Side-chain swaps in a minibinder against an ArnR1-like winged helix-turn-helix protein

The site on this target, an ArnR1-like winged helix-turn-helix domain-containing protein from a Candidatus Bathyarchaeota archaeon, is crowded with arginines. Each offers a positive tip for salt bridges and a hydrocarbon stem for nonpolar contact, so the 69-residue binder must fit both charge and shape. All structures and binding changes here come from a computational model of the interface, and none is measured.

Target: MSRGVRRKTILPETAEVFYKGRWIKASEIVPERVPKTKIEEARNEIVRRVISEIQSSSESSLTRPELIKICEDVSKERGLKRRVNYRFLLERGILGRLKGTRRYFLTEKAKEIYPELFAS

Starting binder: SDRERLERLSRRELIRVVRRMYRRYPHEFDPNIMSVLNEPMPDDEFREFVIDNILDVLDFGIDLDRFLQ

Predicted structure:
């Protein structure tokens, strides 16, 4: 099975490749880097939206597709090429999945970290 | 932990794990996962994206050992 895009591993230094709309030497390809601050800003917005959505949800929780949608929306709005993954919410202890369900709930740690987002 | 095990794999090994898992669970991955495998990307960005996607699939009770060699 062929793939439409492949990362080049080794090419002659003088080889020309079509990259980002122009012909350049293979030795001139530098992978485009996404700034860490841009990713973290997106994560911060994801946190705000996730907490808001859960608080307004009749289920007081989100499914995985709902989490993915929020991450996708924030990522697109901020011009990110790849969707920011929701897993940081689990790794930072903001969300937990209830055993036996496919739903994700806010933890008490979320209130400790972001008390301002729970104001009412 | 599964994250620590995946962090020790080379980029090539991570690609192999994704391909093997994708054959079994194609709908559990980010739709762009297969195209990302071949993009010119800094290694830390690649590893973060790919490892998070693998862990998302594993969360539903899948044993990582089934996909390691």
């Amino acid at each position: 099975m062929s793939r439409g895009v492949r990362r080049k591993t080794i090419l002659p230094e003088t080889a020309e490749v079509f990259y980002k709309g122009r012909w350049i030497k293979a030795s001139e390809i530098v992978p485009e880097r996404v700034p860490k601050t841009k990713i973290e800003e997106a994560r911060n917005e994801i946190v705000r939206r996730v907490i808001s959505e859960i608080q307004s949800s009749s289920e007081s929780s989100l499914t995985r597709p709902e989490l993915i949608k929020i991450c996708e929306d924030v990522s697109k709005e901020r011009g990110l090429k790849r969707r920011v993954n929701y897993r940081f919410l689990l790794e930072r202890g903001i969300l937990g999945r209830l055993k036996g369900t496919r739903r994700y709930f806010l933890t008490e740690k979320a209130k400790e970290i972001y008390p301002e987002l729970f104001a009412s | 932990s599964d994250r620590e095990r995946l962090e020790r794999l080379s980029r090539r090994e991570l690609i192999r794990v994704v391909r093997r898992m994708y054959r079994r669970y194609p709908h559990e991955f980010d739709p762009n996962i297969m195209s990302v495998l071949n993009e010119p990307m800094p290694d830390d960005e690649f590893r973060e994206f790919v490892i998070d996607n693998i862990l998302d699939v594993l969360d539903f009770g899948i044993d990582l050992d089934r996909f390691l060699q």

Each variant is built on the running best, initially the starting binder. Swaps always refer to binder residues.

Variant 1. It seems from the prediction that M41K binds much less strongly than the running best. The binder's loop residue M41 rests against target R82, and with lysine the model finds no reliable binding arrangement. A positive charge probably sits poorly beside that arginine.

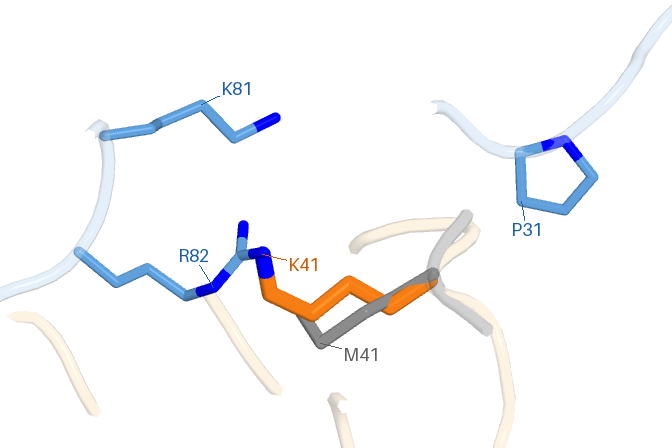
M41K overlaid on the earlier pose near target P31, K81 and R82, with the old side chain gray, the new one orange and target residues blue. In every panel, a dashed line is a polar contact in that particular model; only those that persist from model to model count as bonds in the text.

Variant 2. So, R3H+D30E versus the running best: predicted binding is far weaker. Originally, binder R3 in helix 1 forms a salt bridge with target E91, and loop residue D30 forms one with target R83. The variant has no dependable pose. Histidine is mostly neutral and glutamate reaches farther than aspartate, so either swap could be responsible.

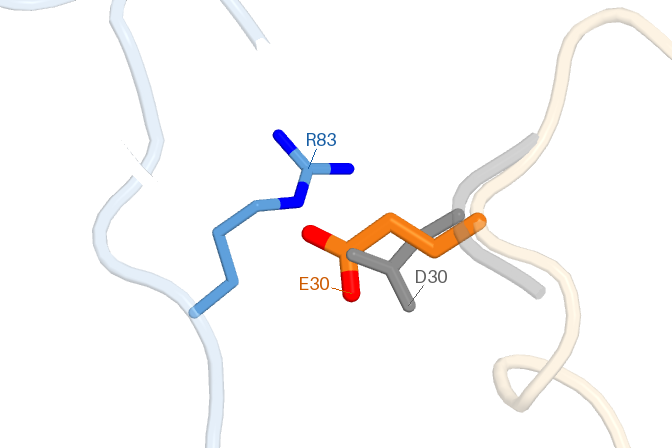
D30E overlaid on the earlier pose beside target R83.

Variant 3. For D30N, we'd expect binding to be much weaker than the running best's. Asparagine keeps roughly the shape of aspartate but lacks the charge that pairs with target R83, and the placement becomes uncertain. That salt bridge probably helps anchor the loop.

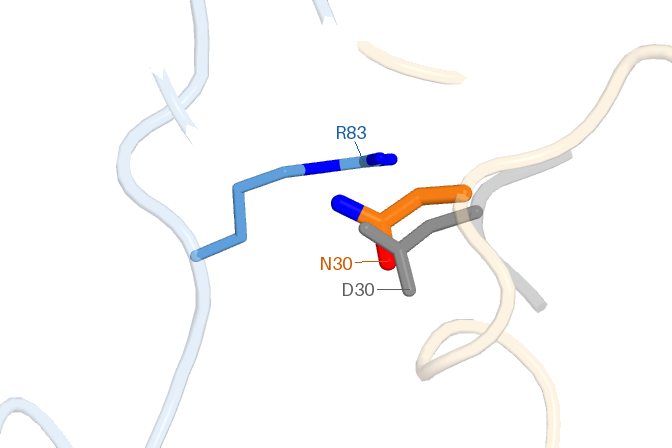
D30N beside target R83.

Variant 4. F60Y appears in the model to bind far less strongly than the running best. Binder F60, in the loop after helix 4, lies against target R64 and R102. Tyrosine adds only a hydroxyl, yet no convincing complex emerges. The hydroxyl may be hard to accommodate, though the contacts do not show why.

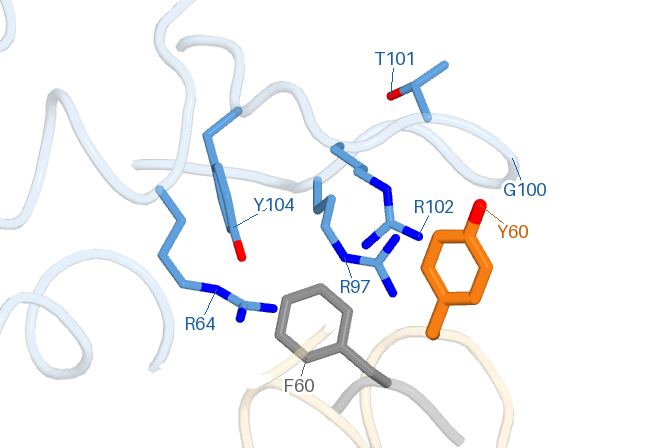
F60Y among target R64, R97, R102 and Y104.

Variant 5. M34E versus the running best: the variant is predicted to bind more weakly. Binder M34 in helix 3 has no persistent contact with the target, and the glutamate version cannot be placed reliably. The contacts leave this loss unexplained.

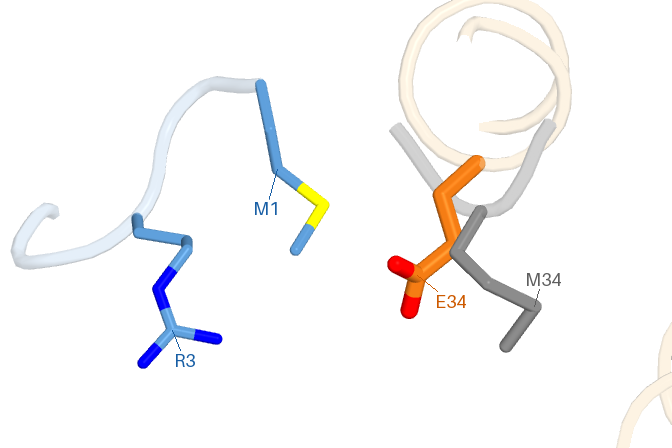
M34E with target M1 and R3.

Variant 6. With E45D, expected binding falls far below the running best's. Binder E45 in helix 4 touches target R33 and V34, hydrogen-bonds to the V34 backbone and forms a salt bridge with target R82. Aspartate keeps the charge but yields no trustworthy pose, perhaps because it is one methylene too short to span these partners.

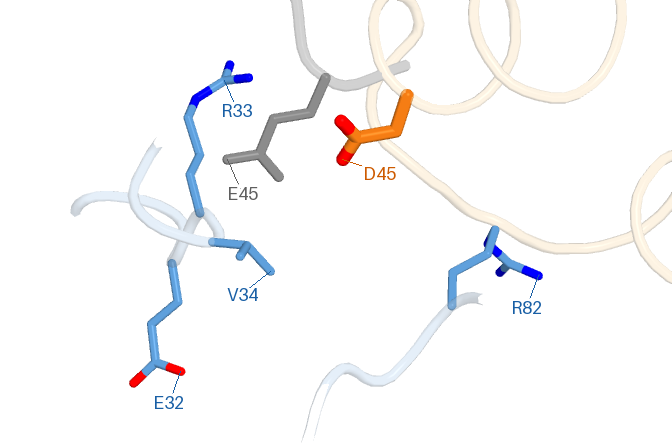
E45D among target E32, R33, V34 and R82.

Variant 7. R19M seems, by prediction, to bind more strongly than the running best. Binder R19 in helix 2 sits close to the target's R3, a like charge, whereas methionine makes no lasting target contact. The gain plausibly comes from relieving repulsion. R19M is carried forward.

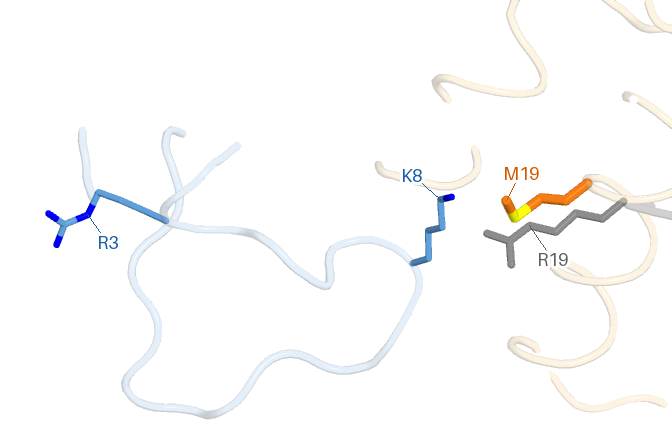
R19M near target R3 and K8.

Variant 8. E45N against the running best: modelled binding is far weaker. Binder E45 now pairs with target R33 and R82 while holding the V34 backbone, and asparagine leaves the pose unresolved. Together with E45D, this suggests that glutamate's reach matters and charge alone is insufficient.

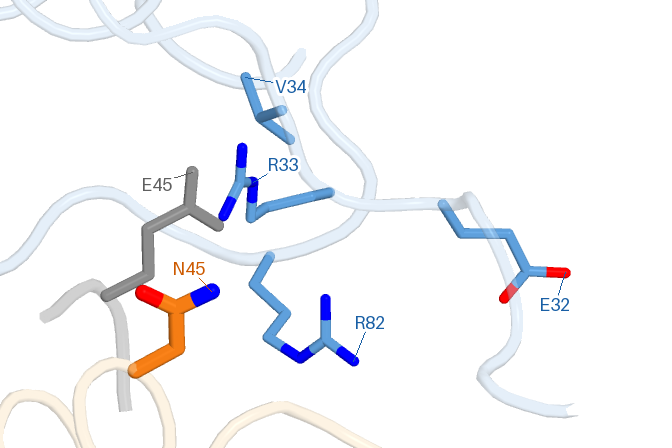
E45N among target E32, R33, V34 and R82.

Variant 9. For P42R, we'd expect much weaker binding than the running best's. Binder P42, in the loop before helix 4, nestles against target P31 and R33. With arginine, no reliable arrangement is found. Losing the compact, rigid ring may unsettle the loop, and a positive charge near target R33 could add to the cost.

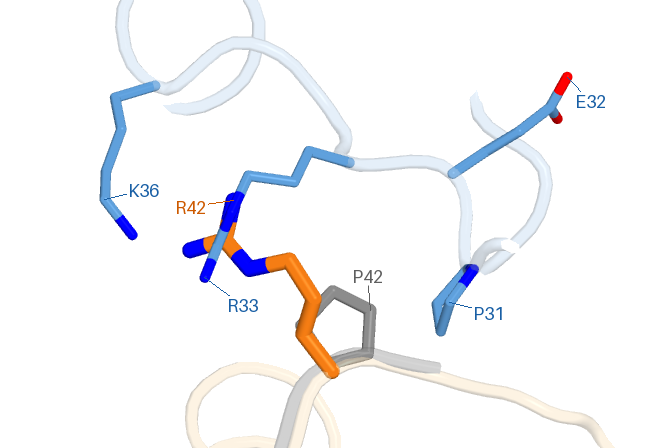
P42R overlaid on the earlier pose near target P31, E32, R33 and K36.

Variant 10. The model suggests that P42D+L55E binds far less strongly than the running best. Besides the proline, this replaces binder L55 in helix 4, which leans on target R87 and makes a backbone hydrogen bond to it. The variant's placement is uncertain. Both swaps trade nonpolar contact for acid near an arginine, and their effects cannot be separated.

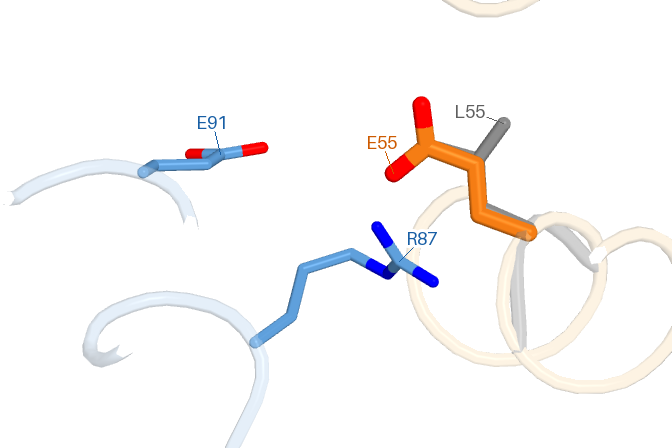
L55E overlaid on the earlier pose near target R87 and E91.

Variant 11. So, D56E+F60W versus the running best: predicted binding is much tighter. In helix 4, binder D56 engages target N85, Y86 and R87. E56 still hydrogen-bonds to N85 and touches Y86, but moves its salt bridge from R87 to R83 and adds a backbone hydrogen bond with target R64. Where binder F60 meets target R64 and R102, W60 spreads across R97, R102, R103 and Y104, hydrogen-bonding to Y104. Binder R3 also gains packing with target E91, and binder D59 a hydrogen bond to target Y86. Longer reach and a broader ring may both help, but neither swap is tested alone. Both are carried forward.

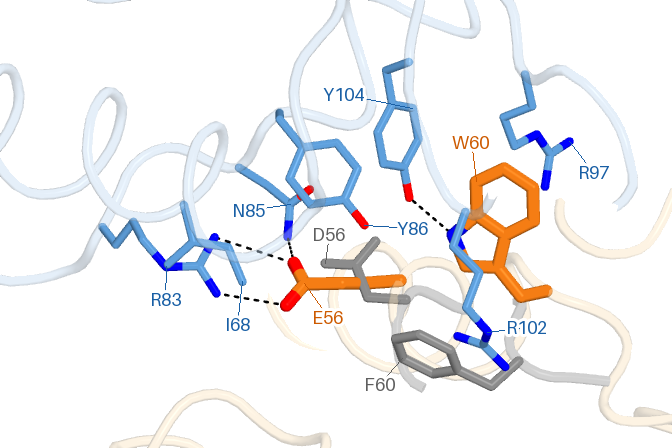
D56E+F60W among target I68, R83, N85, Y86, R97, R102 and Y104.

Variant 12. For E48Y, expected binding is far weaker than the running best's. Binder E48 in helix 4 forms a salt bridge with target R43. Tyrosine touches target I39 instead, and binder M41 loses its contact with target R82. The new packing apparently cannot replace the charge pair.

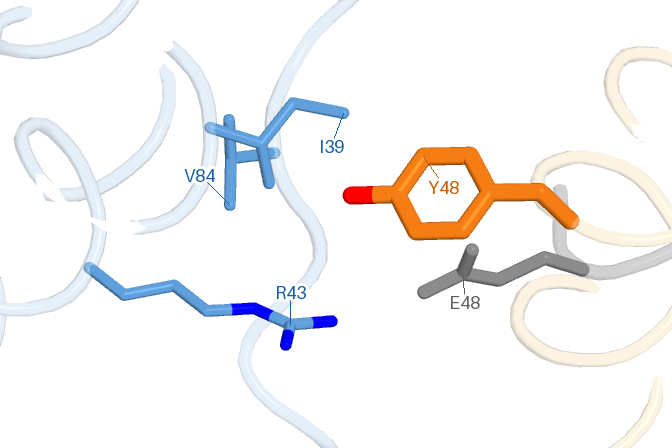
E48Y near target I39, R43 and V84.

Variant 13. It seems from the model that D52A binds much less strongly than the running best. Binder D52 in helix 4 touches target N85 and lies near the like-charged target E91. Alanine keeps the N85 contact and removes that repulsion, so local contacts do not explain the loss. Elsewhere, binder E56 gains contact with target R87 but loses its bond to R64, binder W60 loses its bond to target Y104, and binder R3 loses packing with target E91. The aspartate may help position the helix.

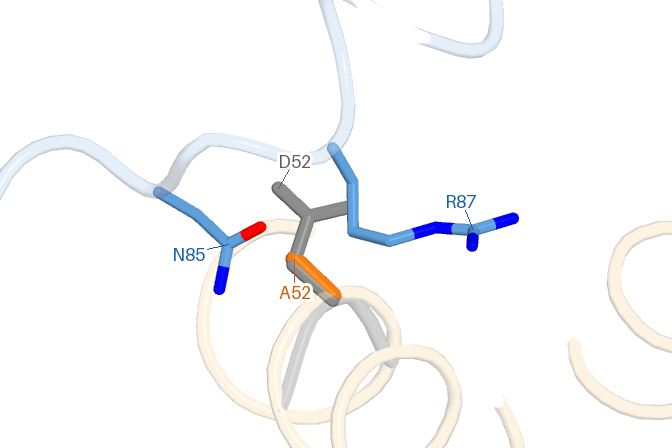
D52A beside target N85 and R87.

Variant 14. W60D versus the running best: the variant binds more weakly in the prediction. Aspartate forms salt bridges with target R64 and R102 but gives up tryptophan's broad packing and its hydrogen bond to target Y104. Binder D59 also loses its salt bridge with target R97. Given F60Y as well, this position seems to reward the particular fit of tryptophan more than charge or any aromatic ring.

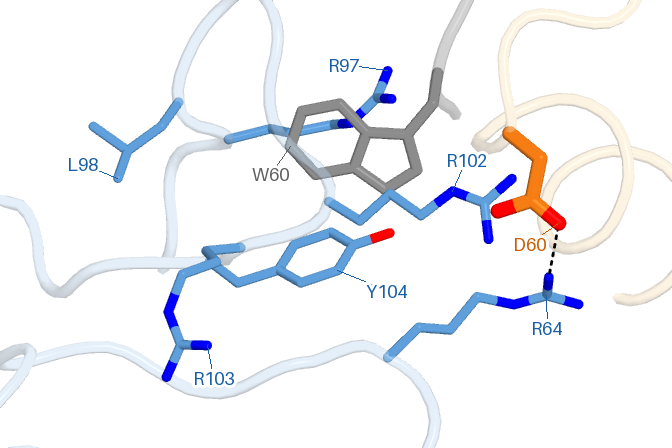
W60D among target R64, R97, R102, R103 and Y104.

Variant 15. For M41I, we'd expect stronger binding than the running best's. Isoleucine keeps methionine's contact with target R82. Binder V36 now also touches R82, and binder E56 reaches target I68, although binder E39 loses its salt bridge with R82. A branched nonpolar side chain may settle the loop against the arginine's stem, consistent with the predicted loss for lysine. M41I is carried forward.

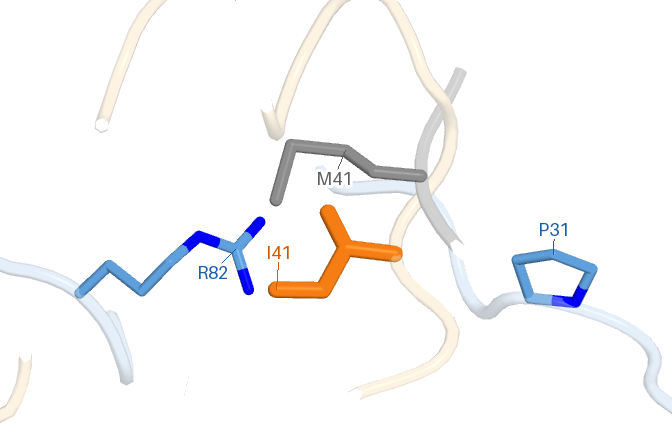
M41I beside target P31 and R82.

Variant 16. L55A appears in the model to bind far less strongly than the running best. Alanine still touches target R87, but binder E56, D59 and W60 lose contacts with target I68, Y104 and R103, respectively. Leucine's bulk probably props up this end of helix 4.

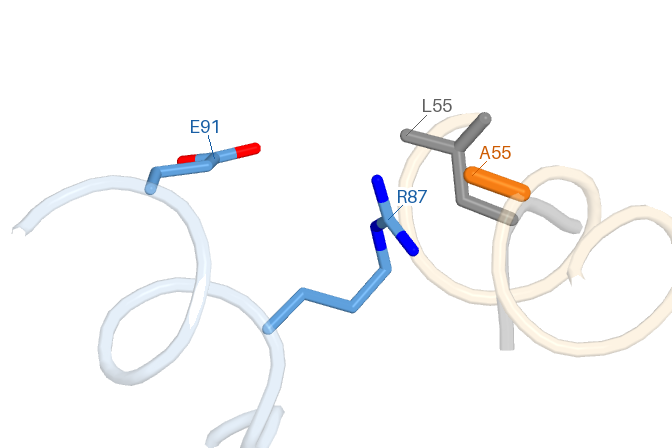
L55A near target R87 and E91.

Variant 17. P42M+F49Y against the running best: predicted binding is far weaker. Methionine gives up proline's contacts with target P31 and R33, while Y49 in helix 4 touches target R82 as F49 does. Binder E39 and F46 gain contacts with R82, but binder I41 leaves it and binder E45 releases the target V34 backbone. Binder E56 trades its backbone bond with target R64 for a salt bridge. Proline loss fits the earlier results, but F49Y may share the blame.

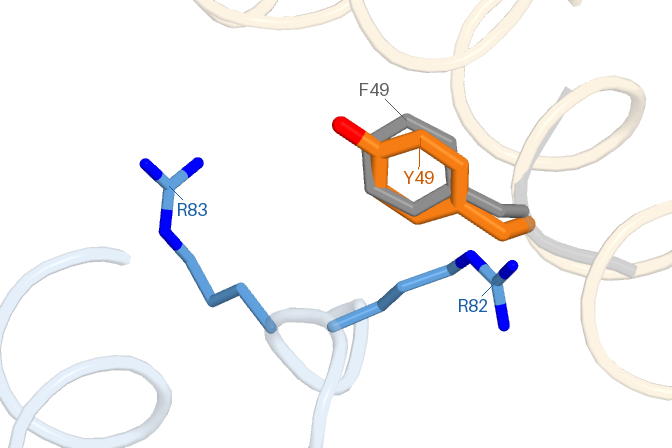
F49Y near target R82 and R83, with the old binder overlaid on the new pose.

The overall best is variant 15, carrying R19M+M41I+D56E+F60W. It is predicted to bind much more strongly than the starting binder, with a confidently modelled interface.

Final binder: SDRERLERLSRRELIRVVMRMYRRYPHEFDPNIMSVLNEPIPDDEFREFVIDNILEVLDWGIDLDRFLQ

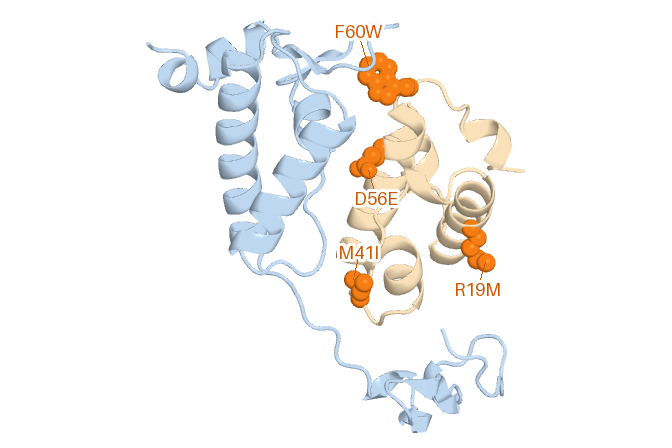
The final complex, with the target pale blue, the binder pale orange and the side chains changed from the start as orange spheres.

For this target, the predictions favor well-placed acids interleaved with nonpolar side chains, mainly along binder helix 4 and its flanking loops. Binder D30 pairs with target R83, E48 with target R43, and a full-length E45 with target R82 and the V34 backbone. Binder D52 is worth keeping beside target N85. Binder E28, D44 and D59 also meet arginines but are never varied.

For packing, the predictions favor isoleucine at binder 41 against target R82, proline at 42 against target P31 and R33, and leucine at 55 against target R87. Binder E56 and W60 are favored as a pair, covering the target from R83 to Y86 and from R97 to Y104. They disfavor positive charge at binder 19, 41 and 42, shortening or neutralizing the acids that were varied, and shrinking L55. Adding acid is no general remedy either, as M34E and W60D both lower predicted binding.